Editing a minibinder against porphobilinogen deaminase

The target is porphobilinogen deaminase from Actinomycetota.

Target sequence: MRVATRRSALARAQAFQTARALAGDDAELVPLRTTADREPDKLVADFGTKGLFVDALREAVLDGDCDIAVHSYKDLPTEPVDGLVVGAVPPRADARDLLVTRDGHALSTLPRISTVGTSSERRRVQLLRARPDLQVISVRGNLDTRLRKVHEGEFDAIVVALAGLQRLYTPEEDGGVGPLGLPLHAVPLEPGECLPSPAQGALAVECRRDDAETRKRLARVEDAGARATVTAERSFLATVGGGCLAPIGALATELPGRVLELAAMLADPGRRKVLRRSLRGPIAEPERLGRELAQQMLADGGEQLVAAVQERRDREAGG

Starting binder sequence: SLEKYLDDNQREGLEEFKEDYKDLSPNDEDKIYNPHDEYKDEFDMNPLQTDVFKKLMKEFLKSQ

Predicted structure:
């Protein structure tokens, strides 16, 4: 099975893990030969409904150069691509964000006026909703640099995705948090404190729609619960508009009795306004659940919120 | 301008990446994909913004 991959160590690690699960020793990693002159789609899609470009991994699968591509699901455009399907959603990593501190604080135990480093408006608005006293400051650098900034005292905390931390650092390699084994503590932010990005912690394994053999093989790594939760979250995102500039959080969880609960938020960071709502529905109808929650929130002030964020964005861009 | 699809933090992040990679050859494209895959969690980009960021970084590398 030919697995499209970027040449990076992280992308190859994700592709290798999936390939090993599907094909064992028959797996072949096919590093992209991106043509420097591949033209992206020239159309800027309707704002909030389409991605701008077909990703090089997706093109390699469509062209038949590879059989599958492995994505972080939160990165896929919500618009379908003709000839591609998500053939598998593997078991989902923990979707929660982490609060990383020197002393192992939860959000509730951070000292007053603590400094929290994040450049995410989704995280910022939710942290300030729970703890209005916090000093939320933009942070720069890769994950290693950000972890060092906490260790060295530039910030009291940072926020990272648990899934991102787990994929980059194995306990056997680091002996701690990050490549240096820094003596830091990571405490999950509960969904009530900070809803994650839609589909955070999930992988999407794409293949050609007409590739029956590959689709049959991908069924072996499918997690029905993971697919249902991600489908609800992405249906919410798609209904709001997949390119929406308002910060969005969404998390679906399985409840007893084959029920999903979808919690979601829309925010206007300029006004520190957060709309948050949840809805329950059958796990068999995850797309409907996401669509209905989005429609309810848009009807209940969300449409005006999204429009205000867009208008402010347009004024700042001079357009 | 594609920069209009990024928020202020994401545009600042784009300028940080340009400064960090200003001395890379165009053949180091793999390092660009790695850094913004690592950073996308911090900047919290939606799928459209992710595509915009990748394109702007590729254009920057070609201009070097």
């Amino acid at each position: 099975m030919r697995v499209a991959t970027r040449r990076s160590a992280l992308a190859r690690a994700q592709a290798f893990q999936t390939a090993r699960a599907l094909a064992g020793d028959d797996a072949e990693l096919v590093p992209l030969r991106t043509t420097a002159d591949r033209e992206p789609d020239k159309l800027v899609a309707d704002f909030g409904t389409k991605g701008l470009f077909v990703d090089a991994l997706r093109e390699a699968v469509l062209d038949g150069d590879c059989d599958i591509a492995v994505h972080s699901y939160k990165d896929l455009p919500t618009e379908p691509v003709d000839g591609l399907v998500v053939g598998a959603v593997p078991p989902r990593a923990d979707a929660r964000d982490l609060l990383v501190t020197r002393d192992g604080h939860a959000l509730s135990t951070l000292p007053r006026i603590s400094t929290v480093g994040t450049s995410s408006e989704r995280r910022r608005v939710q942290l300030l909703r729970a703890r209005p006293d916090l000093q939320v400051i933009s942070v720069r650098g890769n994950l290693d640099t950000r972890l060092r900034k906490v260790h060295e005292g530039e910030f009291d905390a940072i926020v990272v995705a648990l899934a991102g931390l787990q994929r980059l650092y194995t306990p056997e390699e680091d002996g701690g948090v990050g490549p240096l084994g820094l003596p830091l503590h990571a405490v999950p932010l509960e969904p009530g404190e900070c809803l994650p990005s839609p589909a955070q912690g999930a992988l999407a394994v794409e293949c050609r729609r007409d590739d029956a053999e590959t689709r049959k093989r991908l069924a072996r790594v499918e997690d029905a619960g993971a697919r249902a939760t991600v489908t609800a979250e992405r249906s919410f995102l798609a209904t709001v508009g997949g390119g929406c500039l308002a910060p969005i959080g969404a998390l679906a969880t399985e409840l007893p009795g084959r029920v999903l609960e979808l919690a979601a938020m829309l925010a206007d960071p300029g006004r520190r306004k957060v709309l948050r709502r949840s809805l329950r529905g059958p796990i068999a109808e995850p797309e409907r659940l996401g669509r209905e929650l989005a429609q309810q929130m848009l009807a209940d002030g969300g449409e005006q919120l999204v429009a205000a964020v867009q208008e402010r964005r347009d004024r700042e861009a001079g357009g | 301008s594609l920069e209009k699809y990024l928020d202020d933090n994401q545009r600042e992040g784009l300028e940080e990446f340009k400064e960090d990679y200003k001395d890379l050859s165009p053949n180091d494209e793999d390092k660009i994909y790695n850094p913004h895959d690592e950073y996308k969690d911090e900047f919290d980009m939606n799928p459209l913004q992710t595509d915009v960021f990748k394109k702007l970084m590729k254009e920057f590398l070609k201009s070097q």

All structures and effects on binding described here are computed, and none has been tested by experiment.

Round 1 makes the binder edits L6P, D8A, D41T and V52N. L6 and D8 bond to target R313, D41 forms salt bridges with target K74 and R123, and V52 grazes target L52 and F53. Predicted affinity decreases sharply from the start, which remains the running best. The variant cannot be placed reliably. Losing acids beside basic target residues may contribute, but no edit is isolated.

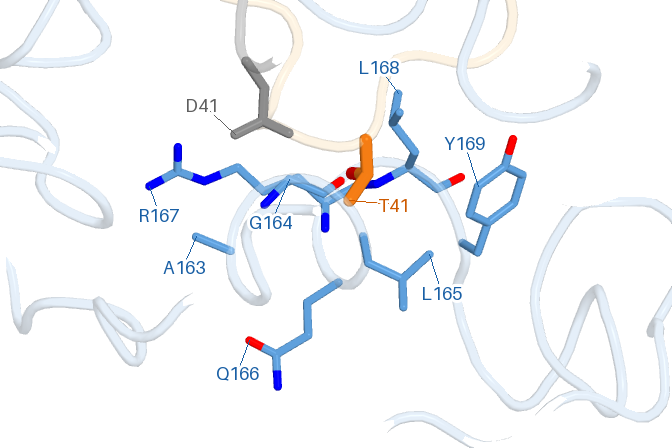
D41T overlaid on the earlier pose near target A163, G164 and R167, with the old side chain gray, the new one orange and target residues blue. Dashes in these pictures mark polar contacts in a single prediction; the text goes by what most predictions agree on, which may be fewer bonds.

Round 2 tries L2D, Y5Q, P47F and V52F. L2 has no lasting contact, Y5 rests against target F47, P47 sits among target D75, L76, P77 and L237, and V52 is peripheral. The model expects binding to fall steeply and finds no dependable pose. One possibility is that phenylalanine is too bulky for the site proline fills.

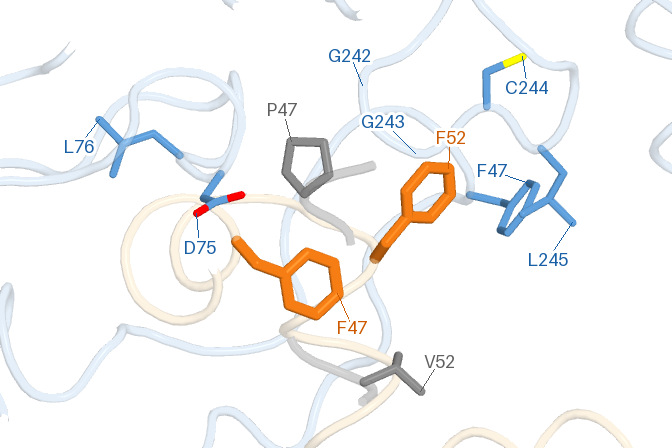
P47F and V52F overlaid on the earlier pose, with target F47, D75, L76 and C244.

Round 3 combines Y5V, E42K, D44Q and K54Y. Y5 touches target F47, while E42, D44 and K54 form salt bridges with target R146, R122 and D55, respectively. Predicted effect on affinity: strongly detrimental. No trustworthy pose emerges. Replacing acids with a lysine and an amide probably suits this arginine-rich surface poorly.

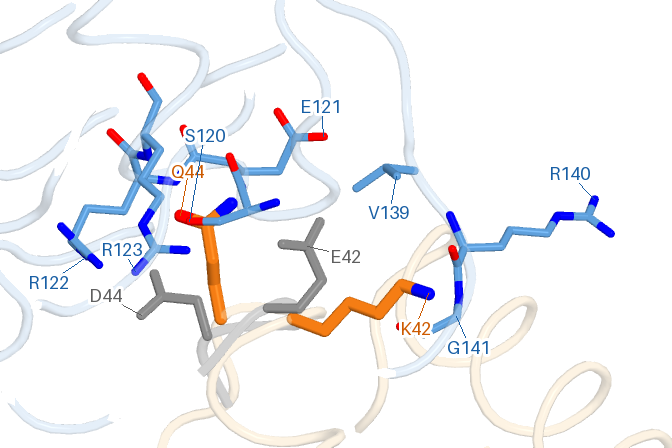
E42K and D44Q overlaid on the earlier pose, with target R122, R123 and R140.

Round 4 makes E42M and K55F. In helix 2, E42 hydrogen-bonds to target S119 and S120 besides pairing with R146; in helix 3, K55 lies against target F53. The predicted call is about no difference, and the edits are not kept. M42 lies along target R140 and R146, and F55 still meets F53. The charge at binder position 42 appears dispensable, perhaps because packing compensates.

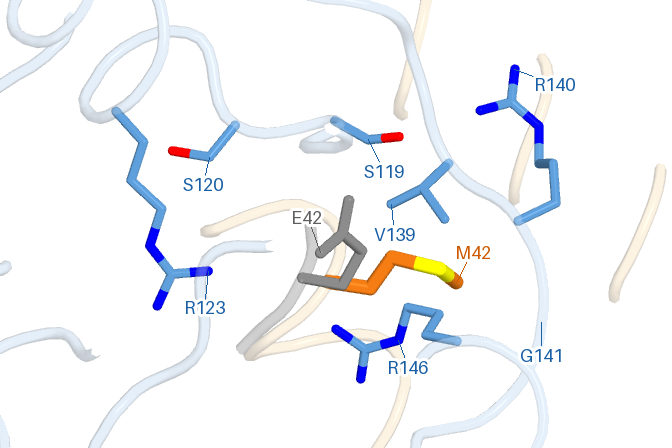
E42M with target S119, R140 and R146.

Round 5 pairs D41E with E42Q. D41 reaches target K74, R123 and A161, and E42 engages target T118, S119, S120 and R146. Predicted affinity is roughly maintained, so the start stays the running best. The longer E41 bridges to target R123 and R146, while Q42 hydrogen-bonds to the backbone of target V139. The R146 salt bridge passes between neighbors, which may explain the even result.

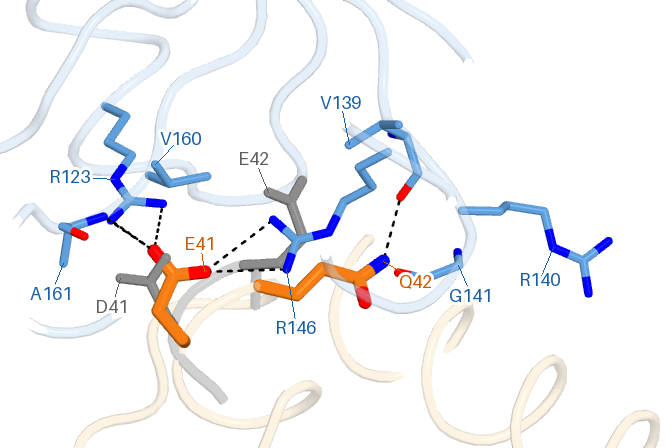
D41E and E42Q with target R123, V139, R146 and A161.

Round 6 introduces D20R and Y33N. D20 in helix 1 has no persistent target contact, and Y33 in helix 2 only brushes target R6. The model expects binding to rise, and both edits enter the running best. N33 settles against target R6, while R20 still has no regular partner. Binder K4 and D41 gain salt bridges to target D314 and R146, though Y5 leaves target F47. The smaller residue at 33 may let the helix seat better, but either edit could be responsible.

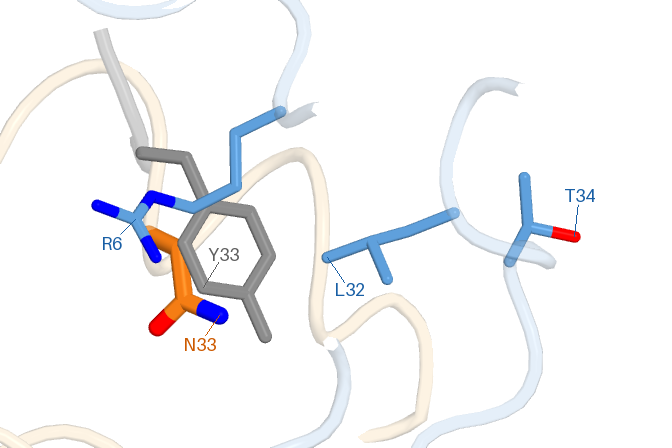
Y33N with target R6, L32 and T34.

Round 7 tries N34D and K55F. N34 hydrogen-bonds to the backbone of target S8, and K55 now leans on target L43. Predicted effect on affinity: strongly detrimental, and the edits are dropped. Without a reliable pose, contacts cannot explain the loss. K55F is tolerated in round 4, so the combination or the background may matter.

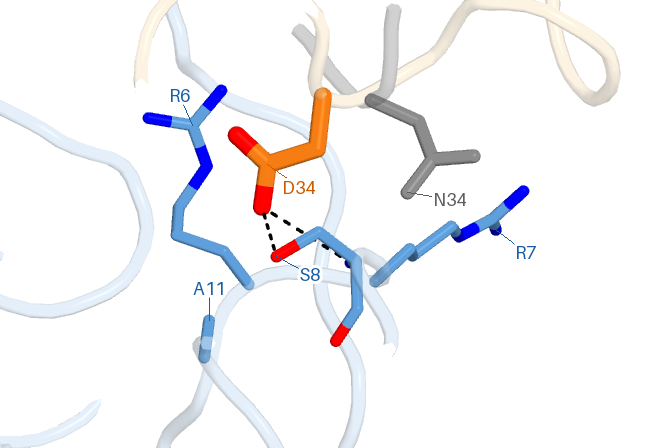
N34D with target R6, R7, S8 and A11.

Round 8 makes E42D and K55D. In the running best, E42 lies against target R140 and R146, and K55 against target L43. The predicted call is much worse, with no credible placement. Aspartate may be too short at 42, where the longer methionine and glutamine are tolerated, or the charge reversal at 55 may be the cause.

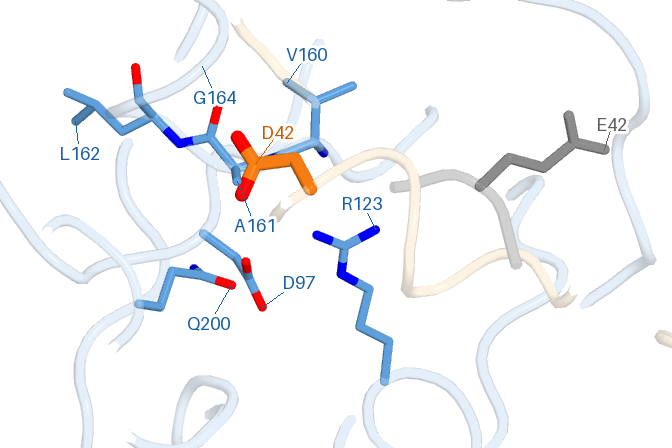
E42D overlaid on the earlier pose, with target D97, R123 and A161.

Round 9 combines N9Y, D30E, N34D and E38P. N9 hydrogen-bonds to target S119, E121 and S138, D30 pairs with target R7, N34 bonds to target S8, and E38 skims target N142. Predicted affinity decreases relative to the running best. In a shifted pose, Y9 keeps only packing against target S119, E30 moves to S8, D34 has no stable partner, and P38 meets target L143 and G164. The lost polar bonds plausibly outweigh the new packing.

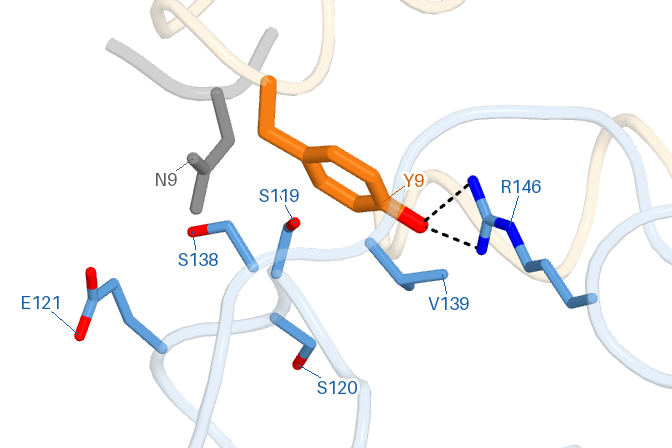
N9Y with target S119, E121 and S138.

Round 10 makes F43Y and L48M. F43, at the end of helix 2, lightly touches target S119, and L48 in helix 3 covers target G243. The model expects binding to rise, and both edits are carried forward. Y43 now packs against S119, and M48 stays on G243. The pose shifts, giving binder E16 a hydrogen bond to the target G141 backbone and D30 a salt bridge to target R6, while D41 loses target R146. These modest changes in shape may improve the overall seating, though their shares are unknown.

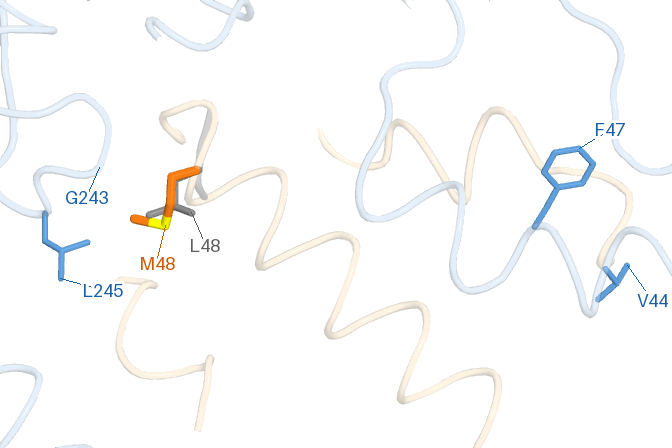
L48M with target V44, F47, G243 and L245.

Round 11 tries K4E and K58F. K4, in the N-terminal loop, pairs with target D314 and touches A317, while K58 hardly reaches target F47. Predicted effect on affinity: detrimental. F58 finds target A36, D37, R38 and P40, but the pose moves and the salt bridges from binder position 4 to D314 and from D30 to target R6 disappear. Repulsion between E4 and target D314 may contribute.

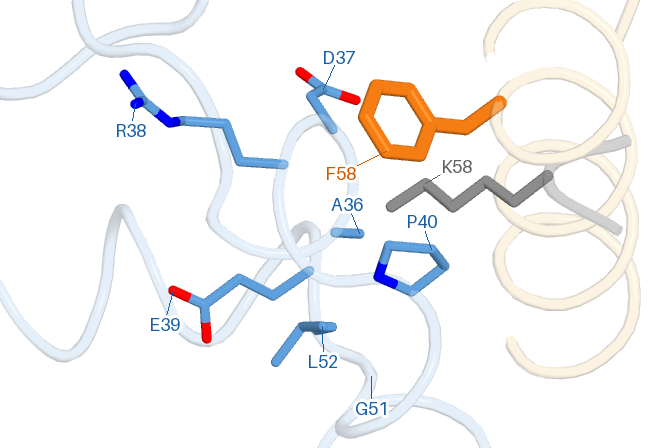
K58F with target A36, D37, R38 and P40.

Round 12 brings K4I, N27S, E29D and N46Y. K4 pairs with target D314, N27 grazes target A36, E29 hydrogen-bonds to target T35, and N46 to the backbone of target C244. The predicted call is much worse, and the binder's placement is uncertain. A shorter acid at 29 or a large ring at 46 could break those hydrogen bonds.

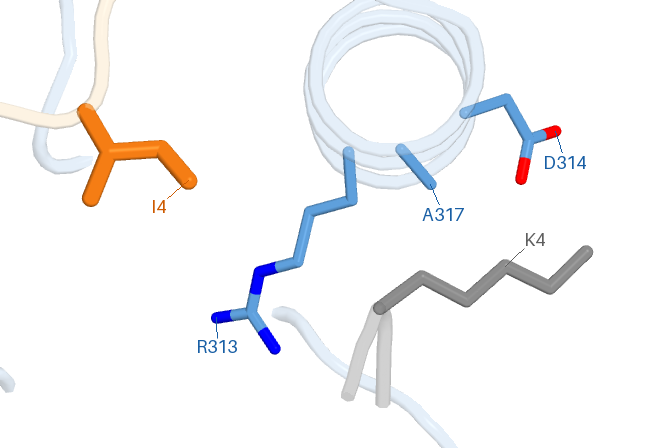
K4I overlaid on the earlier pose, with target R313, D314 and A317.

Round 13 makes N33E and E42Q. N33 has no consistent contact in the current pose, and E42 bonds to target S119 and R146. Predicted affinity is about maintained, and neither edit is kept. E33 lies against target R7 and S8, and Q42 hydrogen-bonds to the backbones of target V139 and G141. These gains seem to offset the salt bridges lost at binder positions 30 and 42.

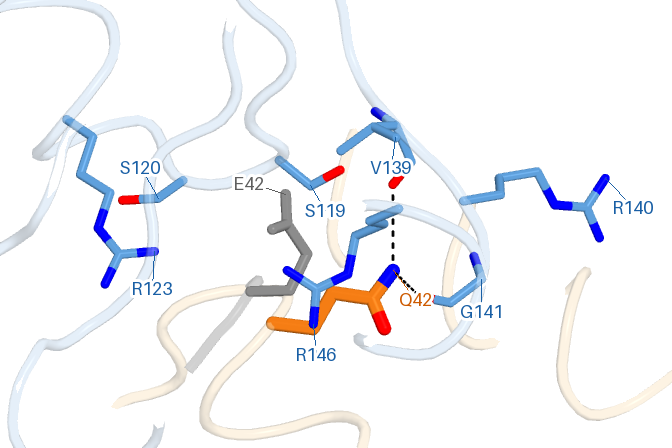
E42Q with target V139, G141 and R146.

Round 14 pairs K4E with M48F. K4 contacts target D314 and A317, and M48 sits on target G243. The model expects binding to fall steeply. F48 adds contact with target F47, but the pose shifts, E4 lacks the D314 bridge, and binder D30 and D37 both lose target R6. The fall exceeds that of round 11, which shares K4E, hinting that a rigid ring fits at 48 less well than flexible methionine.

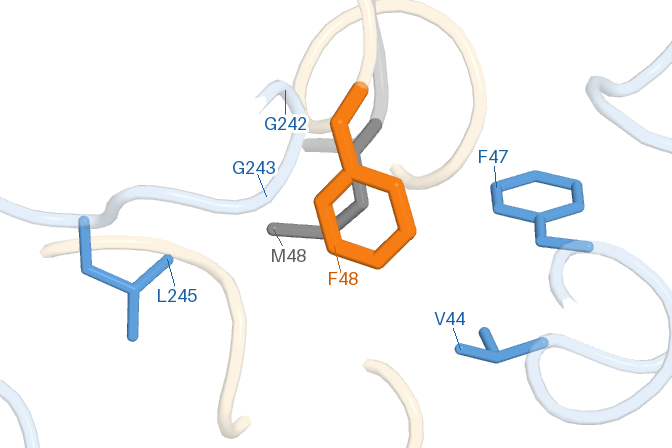
M48F with target F47, G243 and L245.

Round 15 combines K4F, N34D, D41E and E42Q. K4 pairs with target D314, N34 rests on target R6, D41 now only skims target K74 and R123, and E42 bonds to target S119 and R146. Predicted effect on affinity: beneficial, and all four edits join the running best. F4 packs against target A317, and D34 touches target S8 and hydrogen-bonds to the A9 backbone. E41 bonds to target R123 and A161, and Q42 to the target V139 and G141 backbones. Glutamate's extra reach may restore what D41 has lost. Still, the 41/42 pair is neutral in round 5 and N34D appears in losing variants, so the gain probably depends on context.

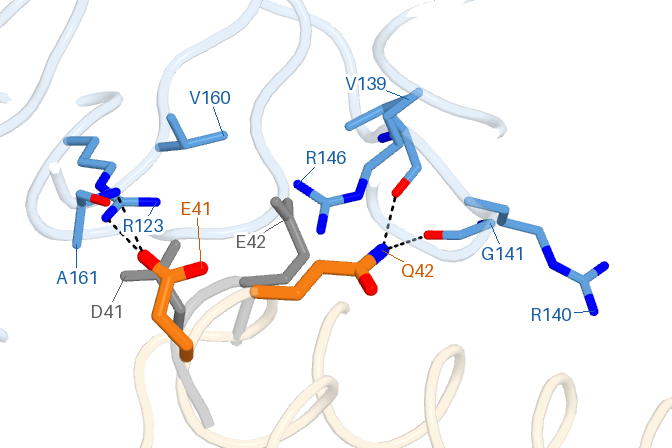
E42Q and D41E with target R123, V139, G141 and A161.

Round 16 tries E3D, D30W, D44E and K58L. E3 has no regular partner, D30 bonds to target R7, R33 and T34, D44 to target S120, R122 and S197, and K58 to target T34 and D37. The predicted call is much worse, with no convincing pose. Disturbing several well-connected charged residues together is the likely cause; even D44E, which keeps the charge, changes its reach.

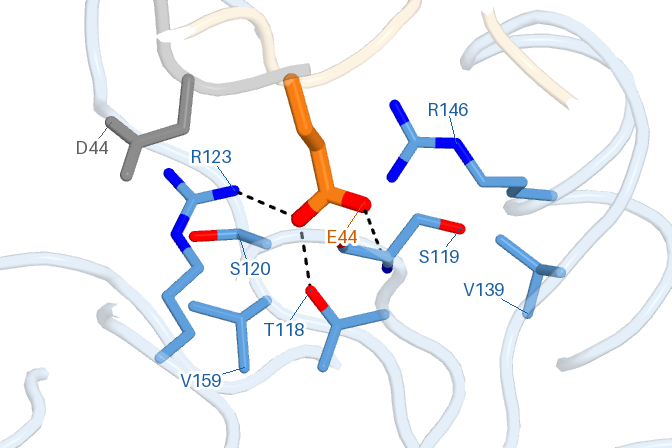
D44E with target S119, S120 and R123.

Round 17 makes R11W, E15I, D30S and D34N. R11 brushes target R313 and A317, E15 brushes target R140, D30 pairs with target R7 and R33, and D34 meets target S8 and A9. Predicted affinity decreases sharply against the running best. W11 and S30 hold no lasting contacts, I15 and N34 make only marginal ones, and binder E16 loses its bridge to target R140. Removing acids beside the target's arginines probably accounts for part of the loss.

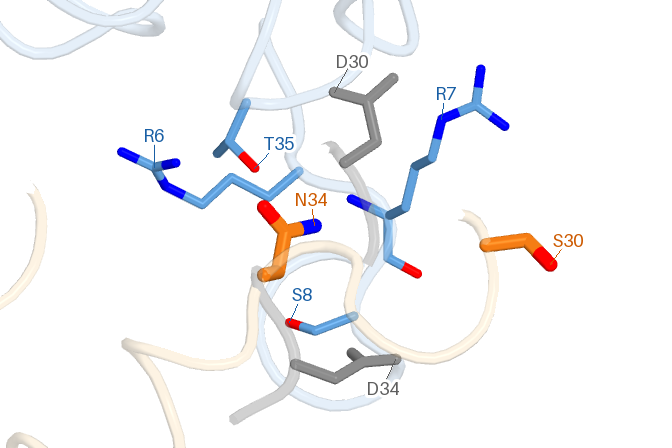
D34N and D30S, with the old binder overlaid on the new pose, near target R6, R7, S8 and T35.

The best design overall comes from round 15 and is predicted to bind far better than the start. It carries K4F, D20R, Y33N, N34D, D41E, E42Q, F43Y and L48M.

Final binder sequence: SLEFYLDDNQREGLEEFKERYKDLSPNDEDKINDPHDEYKEQYDMNPMQTDVFKKLMKEFLKSQ

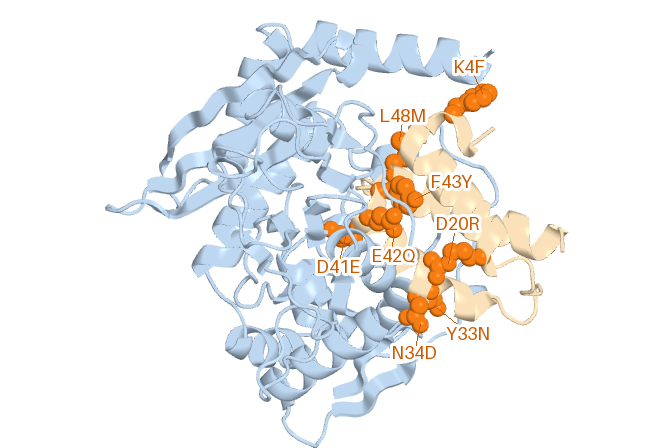
The final complex, with the target pale blue, the binder pale orange and side chains that differ from the start as orange spheres.

The predictions favor a binder that meets this target's arginines with acids: E12, E16 and E19 at target R140, D30 at target R7 and R33, E41 at target R123, and D44 at target R122. Amides supply hydrogen bonds, from N9 to target S119, E121 and S138 and from N46 to target C244. Binder position 42 appears to need length more than charge, accepting glutamate, glutamine or methionine. Lysines at 40, 54, 55 and 58 meet the target's acids.

For packing, the predictions favor compact P47 against target L76 and L237, flexible M48 against target F47 and G243, and Y43 against target S119. They disfavor variants with aromatic rings at binder positions 9 or 46 to 48, an acid at 4 or 55, lysine or aspartate at 42, or replacements of D30, D44 or K58. Each of these cautions rests on edits made in combination, so the cost of any single one remains an inference.